A Nanobody Against a CRM Domain: Reading Mutations at a Modelled Interface

The target is a CRM domain-containing protein from Actinomycetota; CRM domains are known as RNA-binding modules. The binder is a nanobody, a single antibody domain that usually meets its target through three loops, CDR1, CDR2 and CDR3, held up by a framework. No assay was run: the structures and the effects on binding described here all come from computer models.

Target sequence: MAKGKAFKLIPQPLPTRMRSSLYREIVTEFIQSGMQSALVADTERKPATLVQGLRKVLKAQGHTDIKVVQRHSDVYLVKE

Starting nanobody sequence: QVQLAESGGGLVQPGGSLRLSCSASGGVFVIYETGWYRQAPGKQRELVASIRINPRSTTNYADSVKGRFTISRDNVEKRVYLEMNNLKPEDTAVYYCNAKGFRRDYWGQGTQVTVSS

Predicted starting complex, target first:
């Protein structure tokens, strides 16, 4: 991802397989943190794509106590 | 890989206003708090304003800036702002954008704000 105003850029897009792993990593980090809520910031993906990916991982792992909440363009993980 | 960048600093007269902006690039990251810190020469870095990241958003301000500074987040442009009004010489410092994650904090390189006649 490279925006015209950033000085240091990440030069290559993530492979599709790496993206699934990344969403699993995000969910794991949120659970391990013990936080009630956190923002998932993605400088490359649309909010809807992020929501779908996170919900898929949560369902696959059986985490019914964690919700993905979208408010406008922001995507949150929230523990009930 | 994730980088924060500040803009909007500069020289301003007492009583003036500035608006700082912070943007992120470089990937996906998870944060629970974002805000602004400042450090004047010879002093420790101190919190200026923060937003706890949750659907309801909770803000916190240092006593010295309450009523004069406003932190906000624009989720369309993906930026965090610090609107600084009624600036005083004691607000002179390098201002840093910060985002707190689970394993690490993210910091910008800082932008100089100088309030002088």
């Amino acid at each position: 991802m490279a925006k015209g105003k950033a000085f240091k850029l990440i030069p290559q897009p993530l492979p599709t397989r790496m993206r699934s792993s990344l969403y699993r990593e995000i969910v794991t980090e949120f659970i391990q943190s013990g936080m009630q809520s956190a923002l998932v910031a993605d400088t490359e993906r649309k909010p809807a794509t992020l929501v779908q990916g996170l919900r898929k991982v949560l369902k696959a792992q059986g985490h019914t106590d964690i919700k993905v909440v979208q408010r406008h363009s922001d995507v949150y993980l929230v523990k009930e | 890989q994730v980088q924060l960048a500040e803009s909007g600093g500069g020289l301003v007269q007492p009583g003036g206003s500035l608006r700082l902006s912070c943007s992120a690039s470089g990937g996906v990251f998870v944060i629970y708090e974002t805000g602004w810190y400042r450090q004047a020469p010879g002093k420790q870095r101190e919190l200026v304003a923060s937003i706890r990241i949750n659907p309801r958003s909770t803000t916190n301000y240092a006593d010295s800036v309450k009523g004069r500074f406003t932190i906000s987040r624009d989720n369309v442009e993906k930026r965090v702002y610090l609107e600084m009004n009624n600036l005083k010489p004691e607000d002179t410092a390098v201002y840093y954008c910060n985002a707190k994650g689970f394993r690490r904090d993210y910091w910008g390189q800082g932008t100089q704000v100088t309030v002088s006649s």

Residues are numbered sequentially along each chain as shown. In the starting design, CDR1 includes G26 to Y32, CDR2 includes R52 to S57, and CDR3 includes F102 and R103. The model found no placement of this nanobody on the target that could be trusted, so its starting contacts are unknown. Each design below altered the parent sequence, meaning the best design so far.

1. The first design carried I31P/R52M, one mutation in CDR1 and one in CDR2. It scored below the parent sequence, which was kept. Neither the old residues nor the new ones had a reliable position against the target, so contacts cannot explain the drop. Proline does stiffen a backbone, and that may have suited CDR1 poorly, but R52M changed alongside it and the two effects cannot be separated.

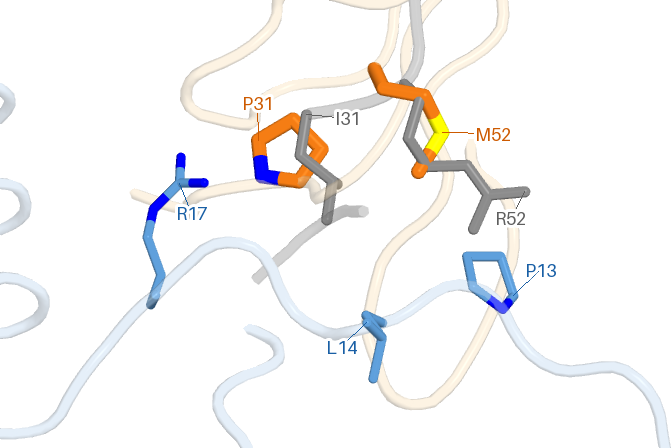
I31P and R52M with target residues P13, L14 and R17; old side chains are gray, new ones orange and target residues blue, with the earlier binder laid onto the new pose. Throughout, dashed lines are the polar contacts of just the one model drawn; the text goes by what most predictions agree on, which may be fewer bonds.

2. The next design joined V30Y in CDR1 to P55E in CDR2. It underperformed the parent sequence in silico, and the parent stayed in place. V30Y replaced a small aliphatic side chain with a bulky aromatic one, while P55E introduced a negative charge. Again the model offered no dependable pose before or after, so the contacts leave the result unexplained.

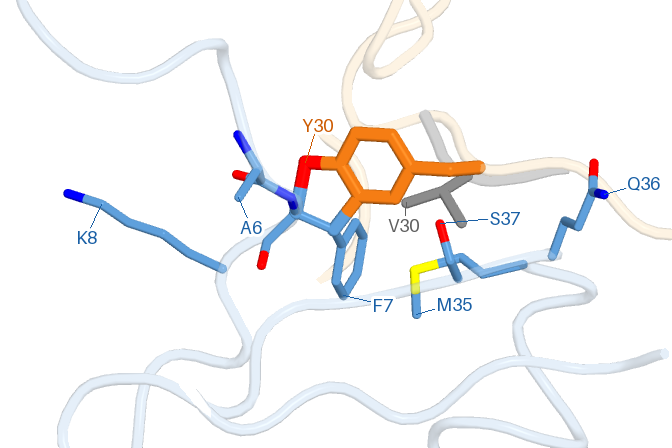
V30Y with target residues A6, F7, K8, M35, Q36 and S37, the earlier binder laid onto the new pose.

3. P55E returned, this time paired with S57G, also in CDR2. The design was predicted to bind about as well as the parent sequence, which was therefore retained. Neither E55 nor G57 made a lasting contact with the target, which may be why so little changed. The comparison is useful: P55E was tolerated here, so V30Y is the likelier source of the previous design's loss, though mutations do not always act independently.

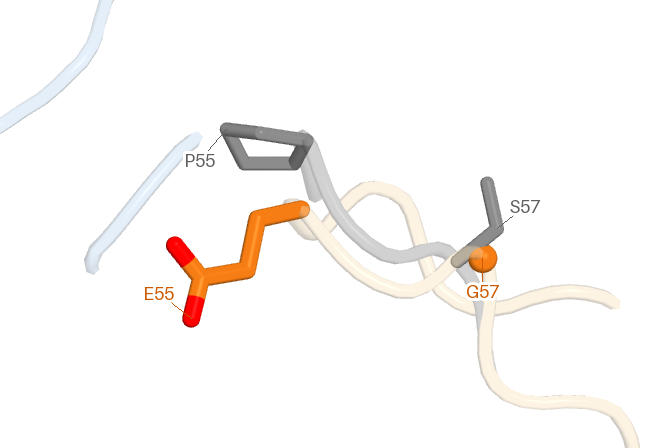
P55E and S57G, the earlier binder laid onto the new pose, with no target residue close enough to be drawn.

4. G26L/G27N changed two neighboring glycines at the start of CDR1. The modelled interface deteriorated, and the parent sequence was not replaced. Glycine has no side chain and gives a loop unusual freedom; leucine and asparagine both add bulk and reduce that freedom, a plausible reason for the loss. No trustworthy contacts were available on either side of the change to test the idea.

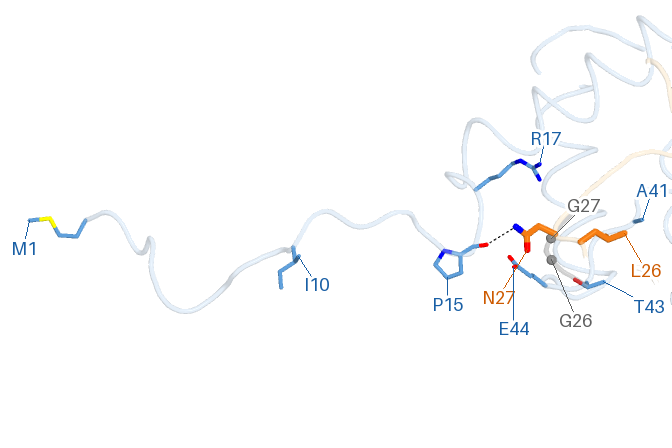
G27N and G26L with target residues M1, I10, P15, R17, A41, T43 and E44.

5. V30L/I31T altered two adjacent CDR1 residues. The design was expected to be a much stronger binder than the parent sequence and took its place. CDR1 now had a defined site. L30 lay against the target's I26, E29 and F30 on a helix and A38 on a strand, while T31 touched L39 and shared a backbone-to-backbone hydrogen bond with it. Leucine's larger nonpolar surface probably suited the greasy part of this site, but the separate contribution of threonine is unknown.

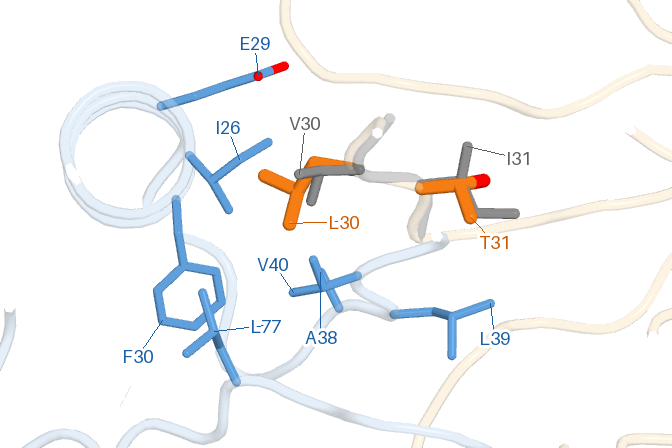
V30L and I31T with target residues I26, E29, F30, A38, L39, V40 and L77.

6. F29T in CDR1 was combined with F102Q in CDR3. The result scored far below the parent sequence, which carried on unchanged. In the parent, F29 rested against the target's A41 and paired with it backbone to backbone, while F102 lay against E29, Q32 and S33. With both mutations the model lost its reliable pose. Two aromatic side chains had been exchanged for smaller or more polar ones, which likely cost nonpolar contact, though the blame cannot be divided.

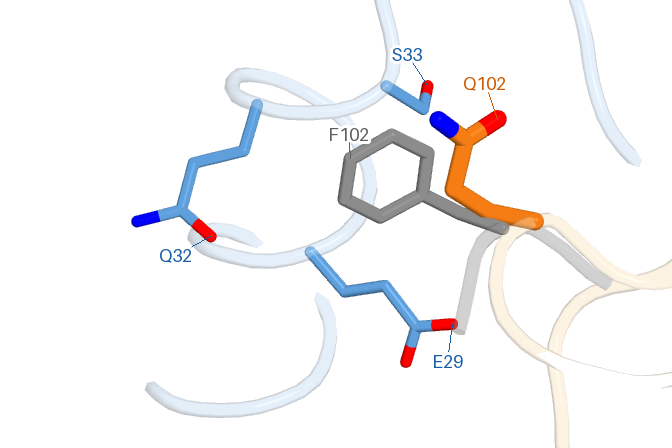
F102Q with target residues E29, Q32 and S33.

7. L30I reshaped an aliphatic side chain in CDR1, and R103K exchanged one positive charge for another in CDR3. The design outperformed the parent sequence by a wide margin in silico and became the new parent. I30 kept L30's neighbors, I26, E29, F30 and A38, and added V40. K103 still sat against E29 and gained a backbone hydrogen bond to it, but R103's hydrogen bond to Q32 was gone. Elsewhere, V28 reached Y23. Isoleucine's branched shape may fill this pocket better, though R103K could also have helped.

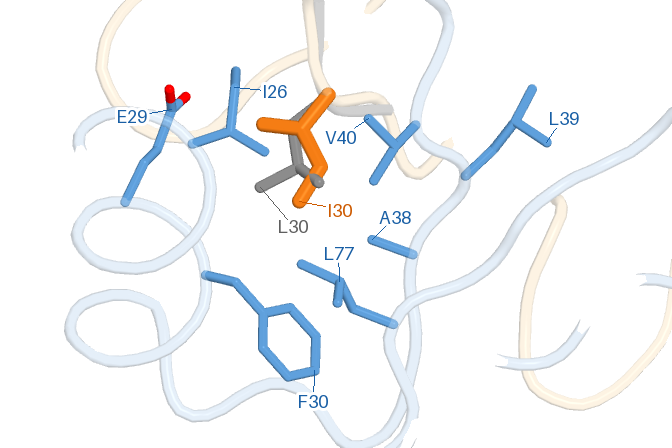
L30I with target residues I26, E29, F30, A38, L39, V40 and L77.

8. T31I/K103R put back the earlier residue at each of two positions. It was predicted to be a far weaker binder, so the parent sequence stood. The contacts offer little explanation: I31 kept both the touch and the backbone pairing with L39, and R103 kept its contact and backbone hydrogen bond with E29 while recovering the hydrogen bond to Q32. An extra hydrogen bond in a model does not guarantee a better prediction.

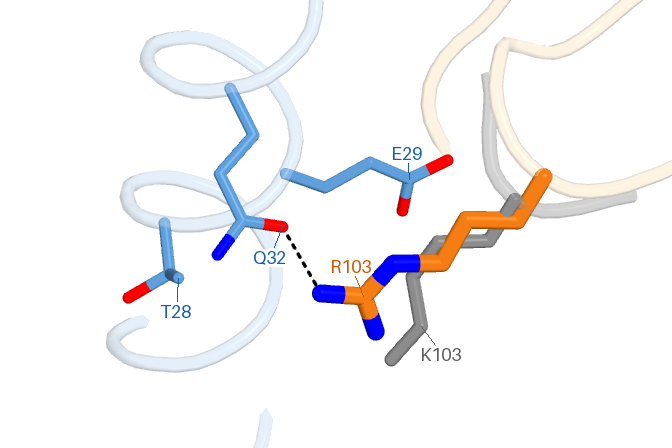
K103R with target residues T28, E29 and Q32.

9. V28I/I30V lengthened one CDR1 side chain and shortened another. The design scored below the parent sequence, which was kept. I28 held on to L22, Y23, I26 and D42 and added V40, but V30 retained only I26, losing E29, F30, A38 and V40. The smaller valine probably left the pocket underfilled. Farther away, framework residues N75 and V76 gained contacts with H72 and S73, while K78 lost its links to S73 and D74, and F102 its backbone hydrogen bond to E29.

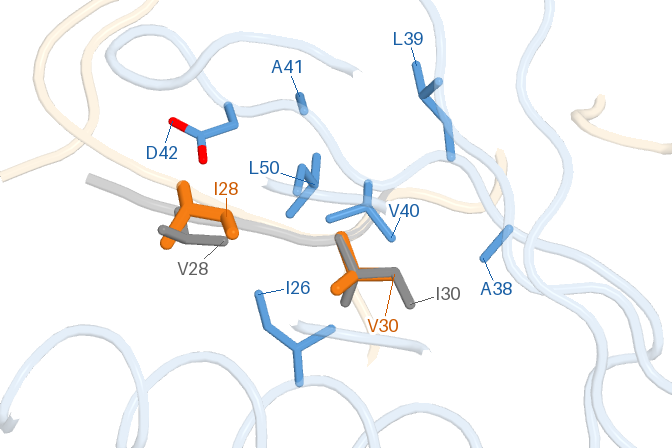
V28I and I30V with target residues I26, A38, L39, V40, A41, D42 and L50.

10. V28D placed an acid in CDR1, and F102L replaced an aromatic residue in CDR3. Together they caused a large fall in the predicted ranking, and the parent sequence remained. V28 had touched L22, Y23, I26 and D42; F102 had lain against E29, S33, M35 and A38, with a backbone hydrogen bond to E29. No dependable pose survived. A negative charge at position 28 would be unwelcome beside nonpolar residues and the target's own acidic D42, but F102L may share the responsibility.

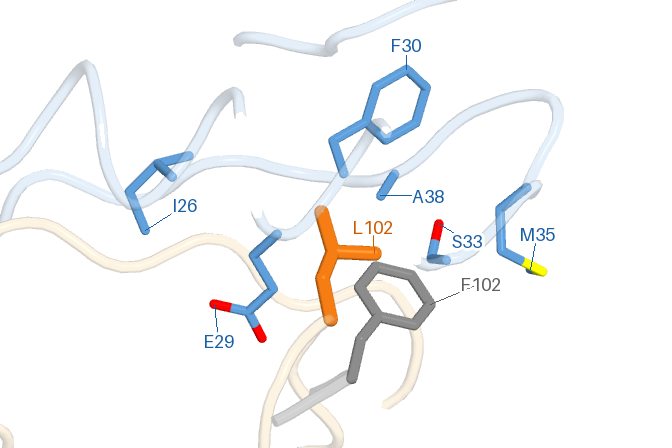
F102L with target residues I26, E29, F30, S33, M35 and A38, the variant laid onto the earlier design's pose.

11. F29Y added a hydroxyl group to a CDR1 aromatic ring, and I53M gave CDR2 a longer, more flexible side chain. The modelled interface improved, and this design became the parent sequence. Y29 kept F29's contact and backbone pairing with A41. M53 still touched L39, exchanged Y76 for A38 and gained a backbone hydrogen bond to S37, while nearby P55 took up contacts with Y76 and V78. R73 also met D74, but I30 lost E29, and K78 its links to S73 and D74. The wider CDR2 contact may account for the gain, without ruling out a benefit from Y29.

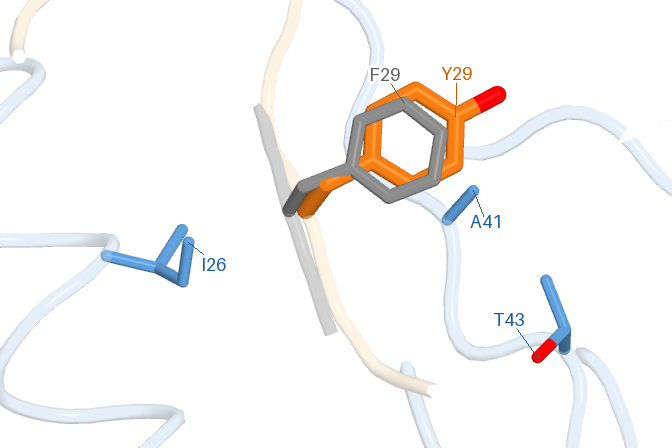
F29Y with target residues I26, A41 and T43.

12. Y29F/T31I returned two CDR1 positions to earlier residues. The design ranked far below the parent sequence, which was retained. Both sites looked unchanged: F29 kept its contact and backbone pairing with A41, and I31 did the same with L39. Losses appeared nearby, where G26 gave up a backbone hydrogen bond to T43, V28 its contact with Y23, and R73 its contact with D74. Both mutations removed a hydroxyl group, so lost polarity may matter, but these contacts do not prove it.

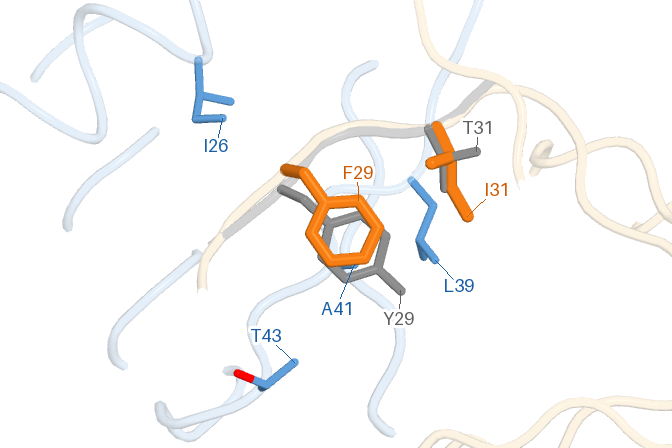
Y29F and T31I with target residues I26, L39, A41 and T43.

13. N54T in CDR2 accompanied F102L in CDR3. This design was expected to be a weaker binder, and the parent sequence held its place. T54 settled against S37, whereas N54 had only grazed S37 and Y76. L102 kept E29, F30 and S33 but lost M35 and A38, perhaps because leucine lacks phenylalanine's broad aromatic face. K103 also lost its salt bridge with E29, although the K78 side chain gained a hydrogen bond to the backbone of D42.

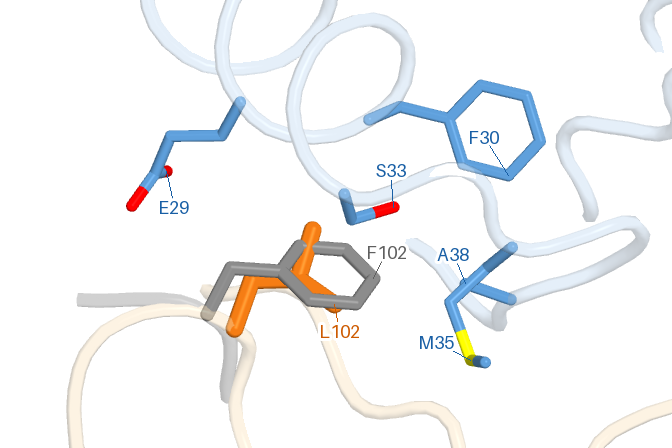
F102L with target residues E29, F30, S33, M35 and A38.

14. V28L/T31P changed two CDR1 positions. The modelled interface deteriorated badly, and the parent sequence was kept. V28 had touched Y23, I26 and D42, and T31 had both touched L39 and paired with its backbone. Afterward there was no reliable pose. Proline restricts the backbone just where T31 relied on backbone pairing, a likely source of trouble, but leucine's extra bulk at position 28 was not tested separately.

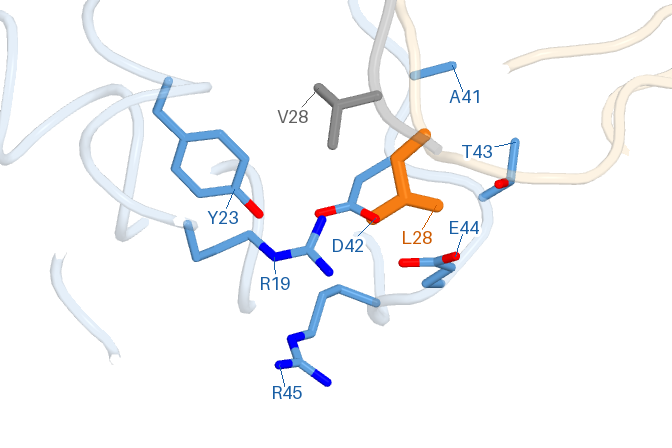
V28L with target residues R19, Y23, A41, D42, T43, E44 and R45, the variant laid onto the earlier design's pose.

15. Y29T/I30Y swapped an aromatic residue for a small polar one and put an aromatic residue beside it. In silico, the design fell far short of the parent sequence, which continued. Y29 had touched and paired with A41, while I30 had nestled among I26, F30, A38 and V40. The model could no longer place either residue with confidence. Tyrosine is probably too large and too polar for the space isoleucine filled, though Y29T may have done equal harm.

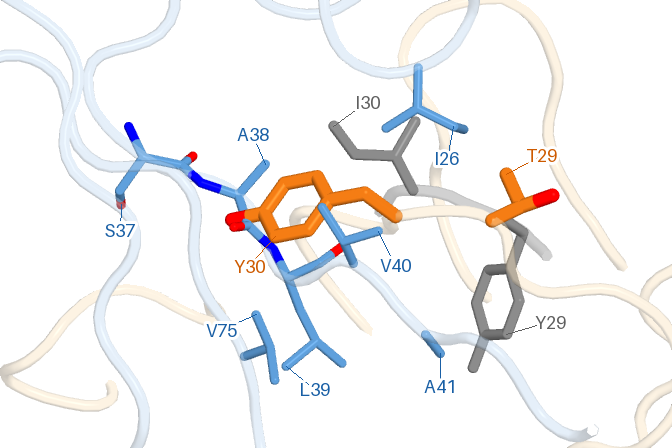
I30Y and Y29T with target residues I26, S37, A38, L39, V40, A41 and V75, the variant laid onto the earlier design's pose.

16. V28G stripped a side chain from CDR1, while M53Y brought an aromatic ring into CDR2. The design scored far below the parent sequence, and the parent was not replaced. G28 formed a backbone pair with A41 but lost Y23, I26 and D42, as expected without a side chain to reach them. Y53 kept the backbone hydrogen bond to S37 and the contact with L39, trading A38 for Y76. I30 gained E29 and M35, and F102 gained Q32, yet G27 lost its hydrogen bonds to T43 and P55 its contact with Y76.

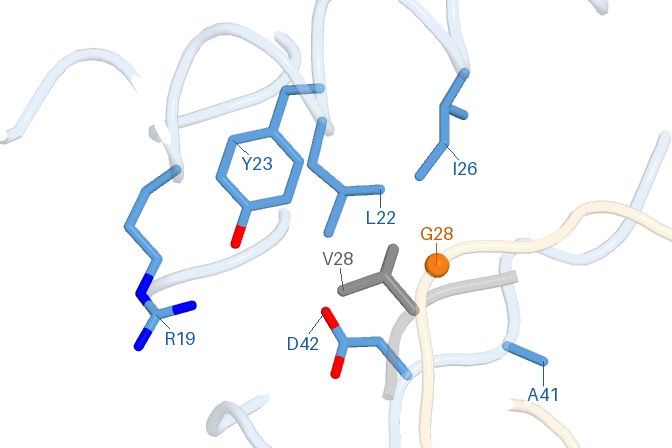
V28G with target residues R19, L22, Y23, I26, A41 and D42.

17. T31M enlarged a CDR1 side chain, and F102S shrank one in CDR3. Predicted binding was much weaker, so the parent sequence stayed. M31 kept the backbone pairing with L39 but lost its other contact there. S102 held on to E29, adding a hydrogen bond, but lost F30, S33, M35 and A38; serine is simply too small to cover the area phenylalanine did. I30 gained E29 and P55 reached V69 and R71, while G26 and G27 lost backbone bonds to T43, and V28 lost Y23.

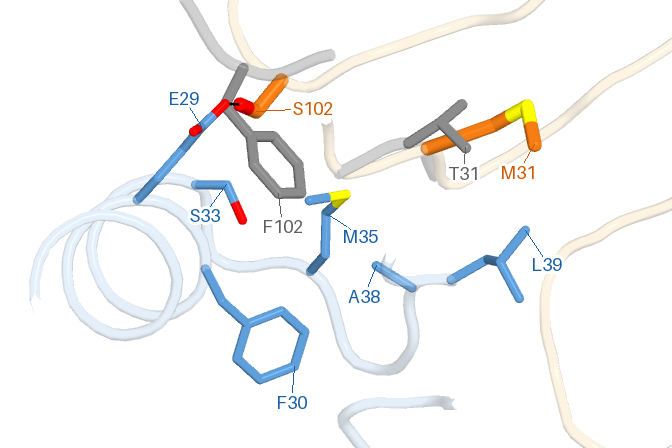
F102S and T31M with target residues E29, F30, S33, M35, A38 and L39.

18. G26D/Y32R introduced a negative and a positive charge into CDR1. The design was expected to bind far more weakly than the parent sequence, which was retained. G26 had made a backbone hydrogen bond to T43, and Y32 had lain against M35. Neither mutated residue had a trustworthy position afterward. Arginine's charge is a poor match for nonpolar M35, which may explain part of the loss; G26D could explain the rest.

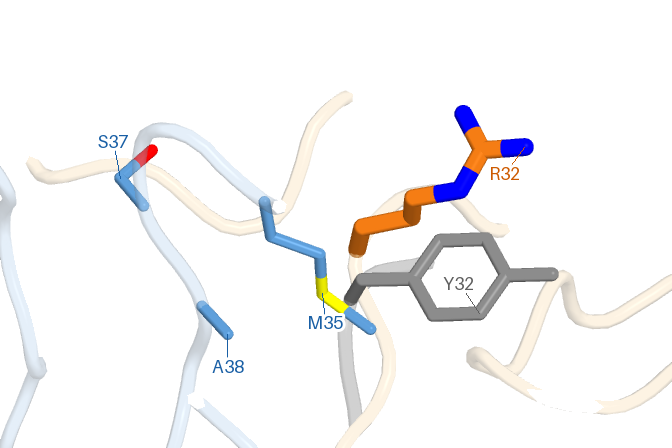
Y32R with target residues M35, S37 and A38.

19. V28I/Y29V changed neighboring CDR1 residues, enlarging one and shrinking the other. The result ranked far below the parent sequence, which remained in place. I28 kept I26 and D42, gained L22 and V40, and lost Y23. V29 preserved the backbone pairing with A41 but not the side-chain contact, probably because valine is smaller than tyrosine. G26 and G27 lost backbone hydrogen bonds to T43, and T31 its contact with L39, while the K78 side chain gained a hydrogen bond to the backbone of D42.

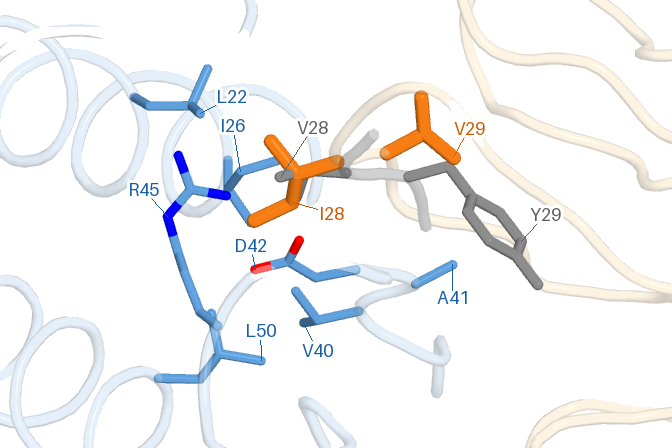
V28I and Y29V with target residues L22, I26, V40, A41, D42, R45 and L50.

The best design overall was the one formed by F29Y/I53M on top of the earlier gains. Relative to the start it carries F29Y/V30I/I31T/I53M/R103K, and it is predicted to be a far stronger binder, with a confident modelled interface.

Final nanobody sequence: QVQLAESGGGLVQPGGSLRLSCSASGGVYITYETGWYRQAPGKQRELVASIRMNPRSTTNYADSVKGRFTISRDNVEKRVYLEMNNLKPEDTAVYYCNAKGFKRDYWGQGTQVTVSS

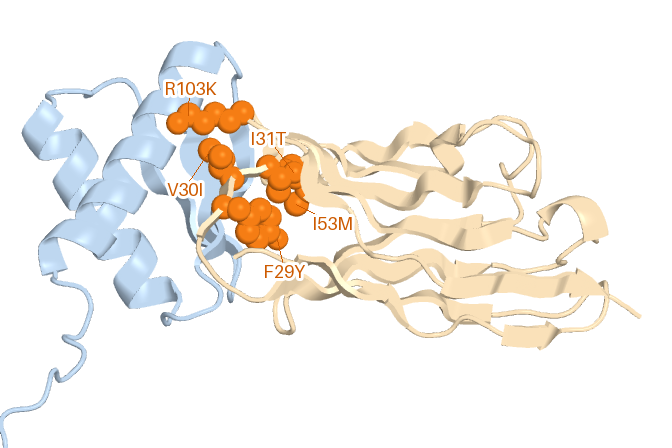
The whole final complex, with the target in pale blue, the binder in pale orange and the side chains that differ from the start as orange spheres.

What this target wants from a binder, as far as the predictions show, is a CDR1 that lies along the strand from A38 to T43 and presses nonpolar side chains toward the helix carrying Y23, I26 and F30. Most mutations were tested in pairs, so these lessons are tendencies rather than isolated effects.

In CDR1, the predictions favor valine at position 28; aspartate, glycine, leucine and isoleucine all appeared in weaker designs. Position 29 favors an aromatic residue, with tyrosine in the best design, while threonine and valine fared poorly. Position 30 favors isoleucine, which touches I26, F30, A38 and V40; valine, leucine and tyrosine all belonged to lower-ranked designs. Position 31 favors threonine over isoleucine, methionine and proline, although the contacts do not show why isoleucine falls short. Glycines at 26 and 27 support backbone bonds to T43, and tyrosine at 32 meets M35.

In CDR2, methionine at 53 suits S37, A38 and L39, with P55 covering Y76 and V78. In CDR3, phenylalanine at 102 is favored across E29, F30, S33, M35 and A38; glutamine, leucine and serine did worse. Lysine at 103 complements the negative charge of E29, and it ranked above arginine in both paired comparisons. Framework residues R73, N75, V76 and K78 add support around H72, S73 and D74.

The predictions advise against adding acid near D42, shrinking the aromatic residues at 29 and 102, placing proline at 31, or crowding the pocket around position 30. They also advise against judging a mutation by its contacts alone, since some designs kept nearly all of theirs and still ranked far lower.